User: The target is the Dps DNA-binding ferritin-like protein from an uncultured Caudovirales phage.

Target sequence: MDKDVADFVLVLLHSGTNAHLMHLAAEGPGSYAKHQALGEYYKEIIETTDQFAEAYQGKYGRIKGYGEDYHVATDAMQYMTAMKDFVGEARELLPQDSELQNIVDEIADLINTTLYKLTLS

Starting minibinder: SPNLTPAERQLARLVRNASILSRADEGDLLRRAAAVAKDPDAMMRFADDQSFVSFFIGFLLRKFVKDQ

In silico complex, binder last:
Amino acid sequence: MDKDVADFVLVLLHSGTNAHLMHLAAEGPGSYAKHQALGEYYKEIIETTDQFAEAYQGKYGRIKGYGEDYHVATDAMQYMTAMKDFVGEARELLPQDSELQNIVDEIADLINTTLYKLTLS
Amino acid sequence: SPNLTPAERQLARLVRNASILSRADEGDLLRRAAAVAKDPDAMMRFADDQSFVSFFIGFLLRKFVKDQ
């Protein structure tokens, strides 16, 4: 439970950093849409992840066991598609409290919206 | 194109996802995960190996073992 929640939170925070870096790196055809989509994502994912973590900690206590590794992503569509699949799988290992899963729904919605915006040119 | 069992397809999906999130070599990761796939204890040890796989991979492989 704690390790699963710690990994979930950390993966989401890492996705914020990865989106931020890809937002700064955006170039070429369609780059303004990519820049804007990832710019909105990294700001919003940090806030919604914090909401999830704080709601969890309020119910179950402080999260323990955050890992120390981080890996840079370079392909926005591929990475965000992987994030969609990750959240869909990972949510089944998290507490099933409706208020926590509602925040996971917001995270899933943000990812889906970002994926759509990344298709724009 | 191989005929995979449902469990093998699930493992391949999870490994693909983890390789993208961690930037690990998918082929190498899949071969190593498949080598231990039928031994839950070995799979758990593989999932916890931080020197080879990121915690993303560990999380997803722990889910795979739980789902079996």

All structures and outcomes here are computed predictions, not experimental measurements.

Is the p.Ile20Asn, p.Phe56Tyr mutant a stronger binder than the starting design?

Reply: No, it is predicted to be weaker. Neither design can be placed reliably on the target, so contacts cannot explain why. The starting design remains the parent sequence.

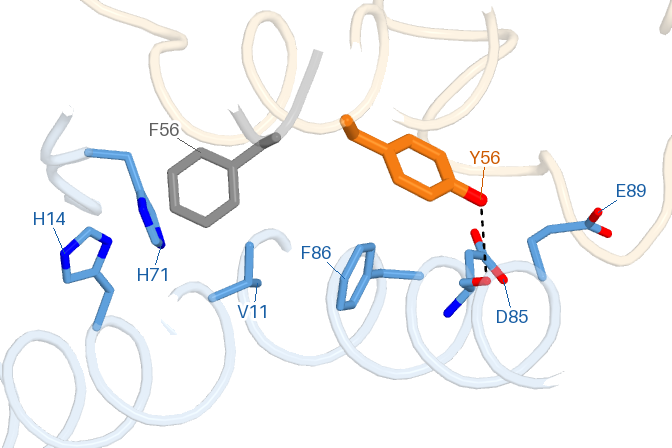
Binder p.Phe56Tyr near target Val11 and Phe86, with the old side chain gray, the new one orange and target residues blue. Each close-up shows one of several predicted models, with close polar atoms joined by dashes; a bond that most other predictions lack is treated as absent in the text.

User: Predict the consequence of p.Arg23Gly for target engagement.

Reply: Probably much stronger engagement. The binder now has a well-defined placement, although Gly23, in a loop, only grazes target His71. Losing a bulky, charged side chain or gaining backbone freedom may let the neighboring helices settle onto the target. This mutant becomes the parent sequence.

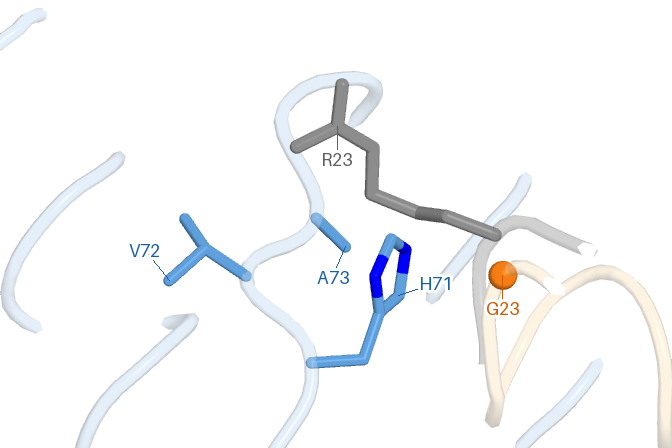
Binder p.Arg23Gly with target His71, Val72 and Ala73.

User: Do p.Phe55Gly and p.Phe56Ala make it a better or a worse binder?

Reply: A far better binder, by prediction. The helix 4 phenylalanines rest against target Asp7 and Val11, which their small replacements only brush. Binder Phe59 now packs against target Asp4 and Asp7, and binder Ser51 hydrogen-bonds to Asp7, though some contacts elsewhere disappear. One or both rings may have been holding the helix away. Both mutations carry forward.

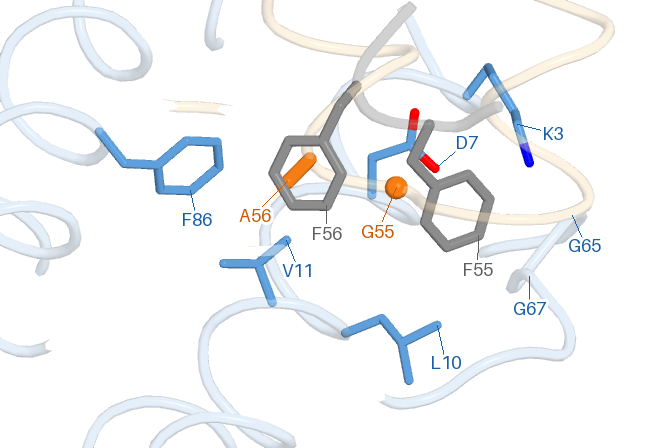
Binder p.Phe55Gly and p.Phe56Ala with target Asp7, Val11 and Phe86.

User: Does it bind better with p.Phe59Tyr and p.Leu60Phe?

Reply: No, predicted binding is far worse. Binder Tyr59 keeps its neighbors and adds a hydrogen bond to the backbone of target Ala90, but position 60 loses target Glu89, and binder Phe52 loses its backbone hydrogen bond with target Glu68. The larger side chains may crowd target Phe86. The parent sequence stands.

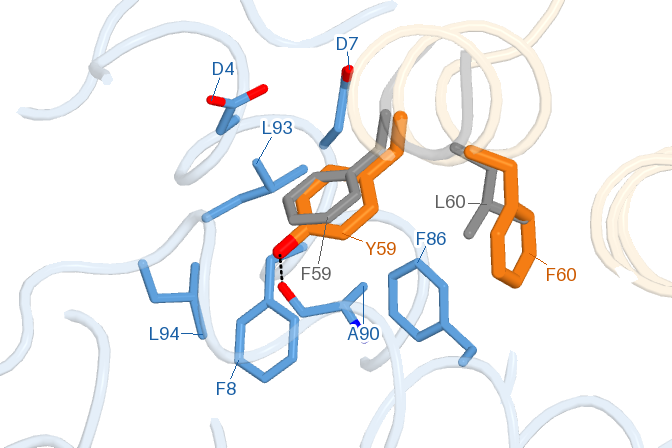
Binder p.Phe59Tyr and p.Leu60Phe with target Phe86, Ala90 and Leu93.

User: Is the p.Leu21Glu, p.Leu60Ser mutant stronger than the parent sequence?

Reply: No, it is modelled as much weaker. Binder Leu21, in helix 1, covers a hydrophobic patch of target Tyr79, Ala82, Met83 and Phe86, whereas glutamate makes only glancing contacts. Binder Ser60 gives up the packing against target Phe86 and Glu89. Polar groups are probably poor substitutes on this greasy surface, and neither is kept.

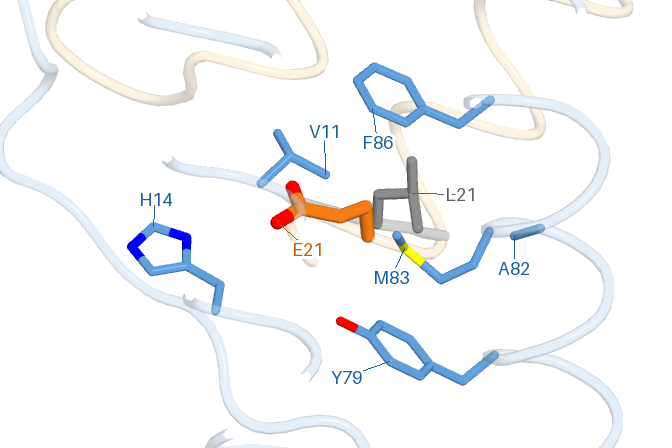
Binder p.Leu21Glu with target Tyr79, Ala82, Met83 and Phe86.

User: What do p.Ile20Thr and p.Leu21Ile mean for engagement?

Reply: Probably no change. Binder Thr20 still meets target Gln78 and Ala82, and Ile21 holds the hydrophobic patch except for Tyr79. Binder Asn17 gains hydrogen bonds to the target backbone, while Phe52 loses its own. Side chains of similar shape seem tolerated, but the parent sequence stays.

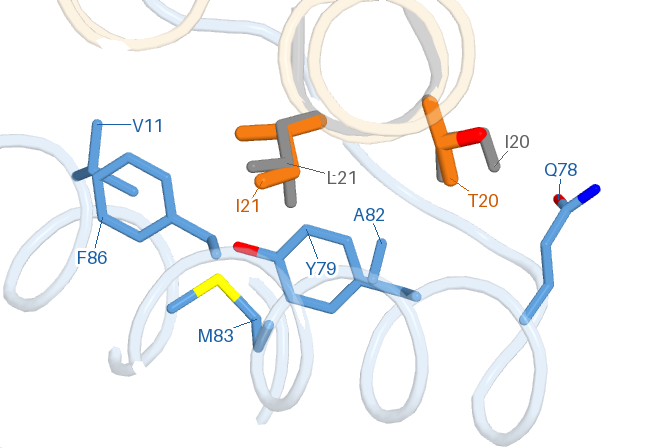
Binder p.Ile20Thr and p.Leu21Ile with target Gln78, Ala82 and Phe86.

User: Is the binder better or worse with p.Ile20Tyr and p.Ser22Gln?

Reply: Far worse, as computed. Binder Tyr20 keeps target Gln78 but loses Ala82. Position 22, previously just skimming target His71, forms a backbone hydrogen bond to it, yet binder Ser51, Phe52 and Leu60 lose their links to target Asp7, Glu68 and Glu89, respectively. Added bulk may disturb the wider fit. Both mutations are dropped.

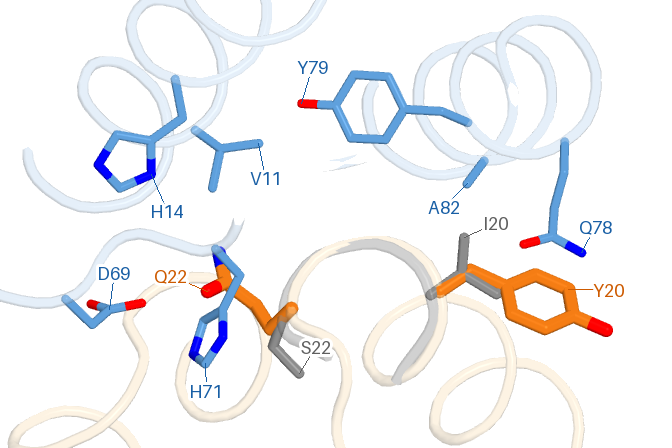
Binder p.Ile20Tyr and p.Ser22Gln with target His71, Gln78 and Ala82.

User: Does binding improve with p.Leu21Gly and p.Asp67His?

Reply: No, it is predicted to be far worse, with no reliable placement left. Histidine removes a negative charge near target Glu89 and Glu92, but glycine strips away the side chain covering the hydrophobic patch. That loss is a plausible cause, though this pair cannot isolate it. The parent sequence is unchanged.

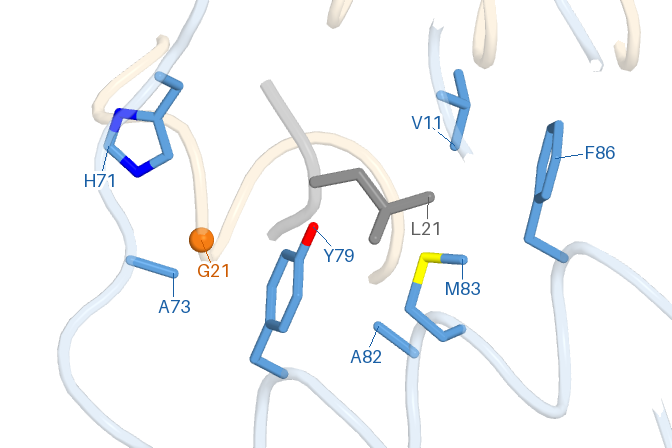
Binder p.Leu21Gly, overlaid on the parent's pose, with target Tyr79, Met83 and Phe86.

User: Is the p.Ser22Leu, p.Val53Lys mutant a stronger binder?

Reply: No, it is expected to be weaker. Binder Val53 packs against target Asp69 and shares a backbone hydrogen bond with it. Lysine hardly engages that aspartate despite its opposite charge, and binder Leu22 only brushes target Val11 and His71. Weakened backbone pairing with this target loop may be the cost. Neither mutation carries forward.

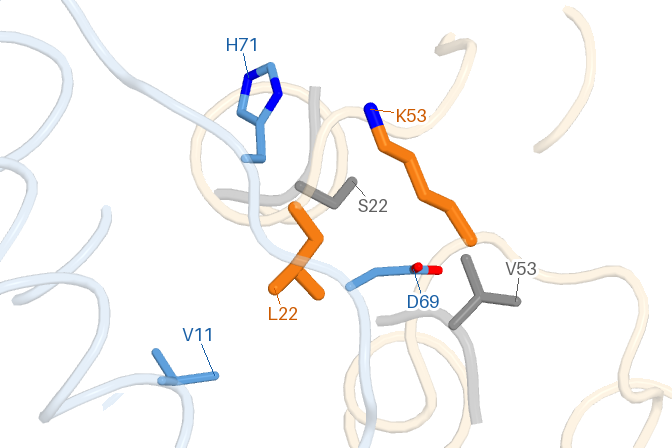
Binder p.Ser22Leu and p.Val53Lys with target Val11, Asp69 and His71.

User: Predict the effect of p.Leu14His and p.Leu21Ser.

Reply: Probably much weaker engagement. In the parent sequence, Leu14 lies against target Glu89 and Leu21 on the hydrophobic patch. The mutant has no dependable placement, suggesting that this face of helix 1 needs nonpolar packing. Both leucines stay.

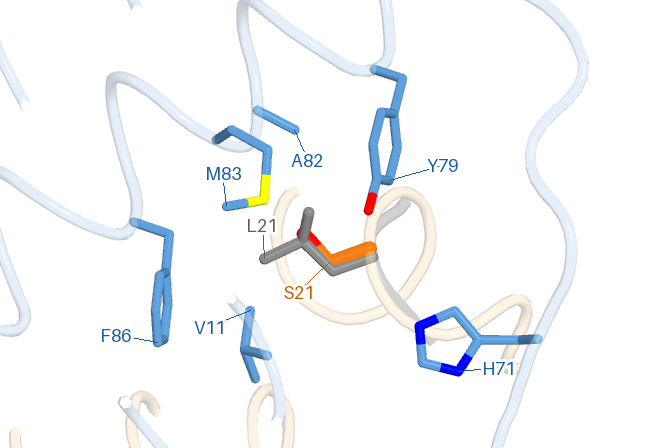
Binder p.Leu21Ser with target Tyr79, Ala82, Met83 and Phe86.

User: Do p.Leu60Lys and p.Arg62Met give a better or a worse binder?

Reply: A far worse one, in the prediction. Binder Lys60 forms a salt bridge with target Glu89 but leaves Phe86. Binder Met62 forfeits the arginine's salt bridges to target Asp4 and Asp7, and the whole binder shifts. The new charge pair apparently cannot repay those losses, so the parent sequence remains.

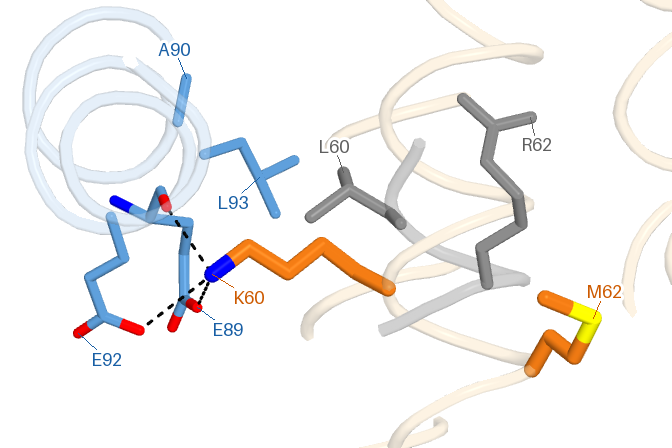
Binder p.Leu60Lys and p.Arg62Met near target Glu89 and Leu93, with the parent overlaid on the new pose.

User: Does it bind better with p.Asn17Arg?

Reply: No, modelled binding is worse. Binder Asn17 sits lightly on target Ala82, Asp85 and Phe86; arginine packs against them and forms salt bridges with Asp85 and Glu89. However, binder Arg13, Leu14 and Leu60 all lose their hold on that glutamate, so the newcomer may be displacing existing partners. Asn17 is retained.

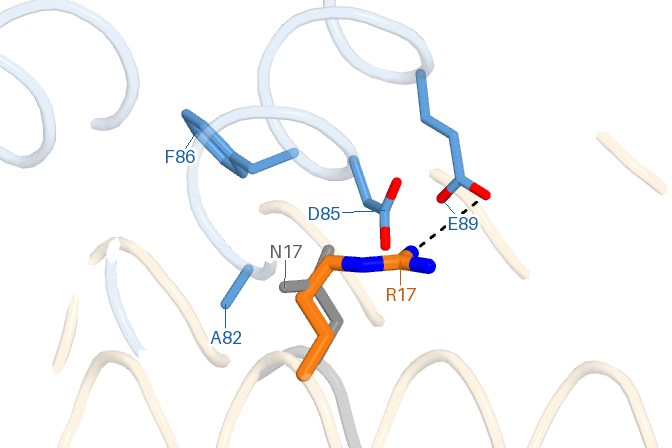
Binder p.Asn17Arg with target Asp85, Phe86 and Glu89.

User: Is the p.Asn17Glu, p.Phe52Tyr mutant stronger than the parent sequence?

Reply: No, it is predicted to be equivalent. Binder Glu17 gains packing and a hydrogen bond to the backbone of target Phe86, but brings negative charge near Asp85 and Glu89. Binder Tyr52 loses the backbone bond to target Glu68. Gains and losses may cancel, and the parent sequence stays.

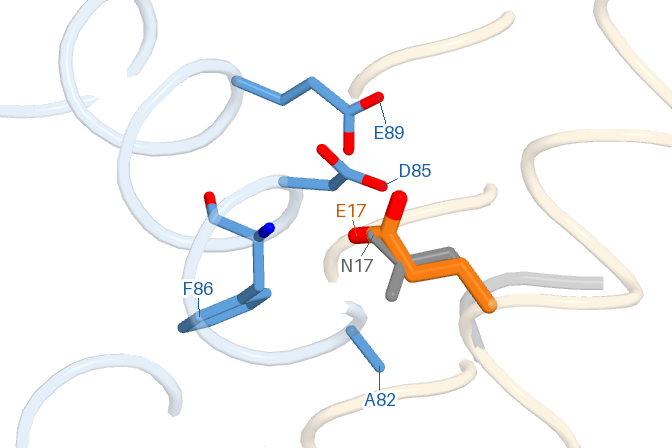
Binder p.Asn17Glu with target Asp85, Phe86 and Glu89.

User: How do p.Val53Thr and p.Phe59Leu affect engagement?

Reply: They probably strengthen it. Binder Leu59 keeps target Asp4, Asp7, Phe86, Ala90 and Leu93 and also reaches Phe8, while binder Thr53 loosens from target Asp69. Binder Lys66 gains a hydrogen bond to the backbone of target Glu92. Leucine may fit the pocket better than a flat ring, though neither mutation is tested alone. This mutant becomes the parent sequence.

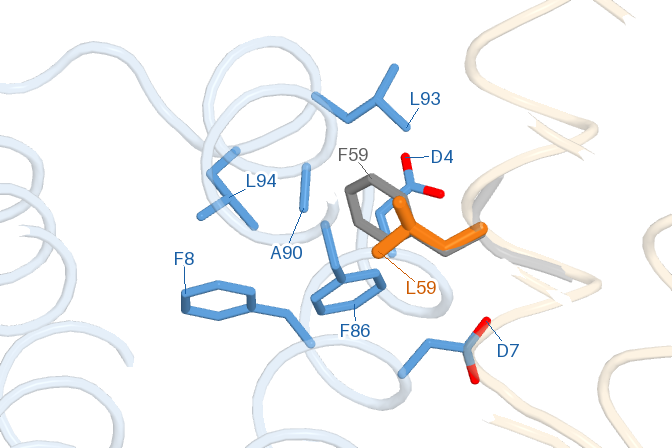
Binder p.Phe59Leu with target Phe8, Phe86, Ala90 and Leu93.

User: Does p.Lys66His make the binder better or worse?

Reply: Neither; predicted binding stays comparable. Histidine still packs against target Leu93 but loses the hydrogen bond to Glu92, suggesting that this bond contributes little. Lys66 is kept.

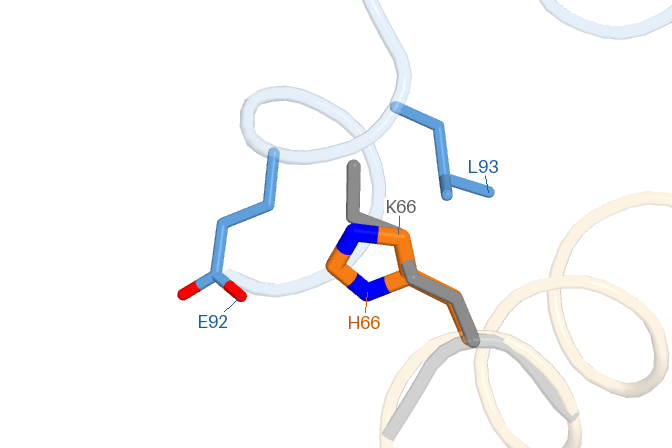
Binder p.Lys66His with target Glu92 and Leu93.

User: Does it bind better with p.Leu21Phe and p.Leu59Phe?

Reply: No, computed binding is far worse. Binder Phe21 meets the same patch as leucine, but Phe59 misses target Phe8, and binder Ser51 and Leu60 lose target Asp7 and Glu89, respectively. The rings may prop the surfaces apart. The parent sequence stands.

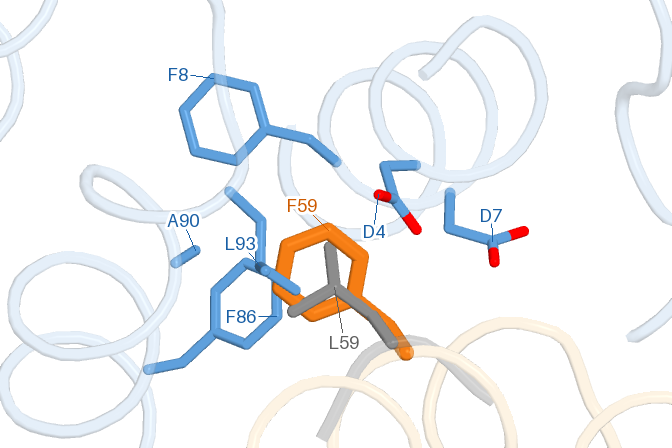
Binder p.Leu59Phe with target Phe8, Phe86 and Leu93.

User: Which design is best overall?

Reply: The one carrying p.Arg23Gly, p.Val53Thr, p.Phe55Gly, p.Phe56Ala and p.Phe59Leu, which is predicted to bind far better than the start.

Final sequence: SPNLTPAERQLARLVRNASILSGADEGDLLRRAAAVAKDPDAMMRFADDQSFTSGAIGLLLRKFVKDQ

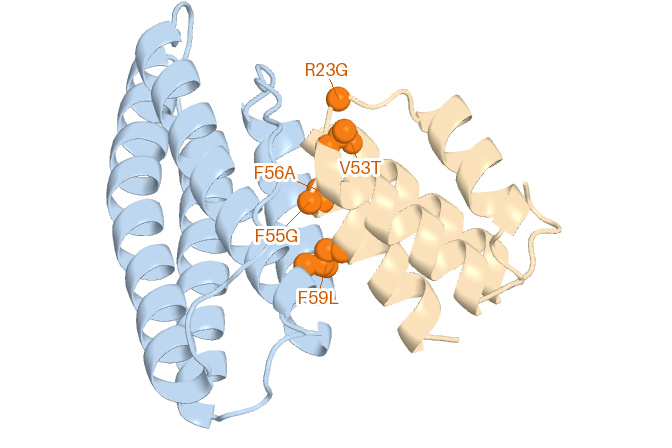
The final complex, with the target pale blue, the binder pale orange and side chains that differ from the start as orange spheres.

User: What does this target want from a binder?

Reply: The predictions favor medium-sized aliphatic side chains around target Phe86: binder Leu21, or possibly isoleucine, on the patch with target Ala82 and Met83, binder Leu59 reaching toward target Phe8, and binder Leu60 alongside. They also favor small residues at binder position 23 and at the 55 and 56 pair, apparently to allow a close approach.

Around that core, the favored design matches charges. Binder Arg62 pairs with target Asp4 and Asp7, binder Arg13 and Lys63 with target Glu89, and binder Asp48 with target Lys3.

Although mostly drawn from paired mutations, the predictions argue against aromatic or polar replacements for the core leucines, glycine at binder position 21, and extra bulk at 20 and 22. They also disfavor new salt bridges that come at the expense of existing contacts, as with binder Arg17.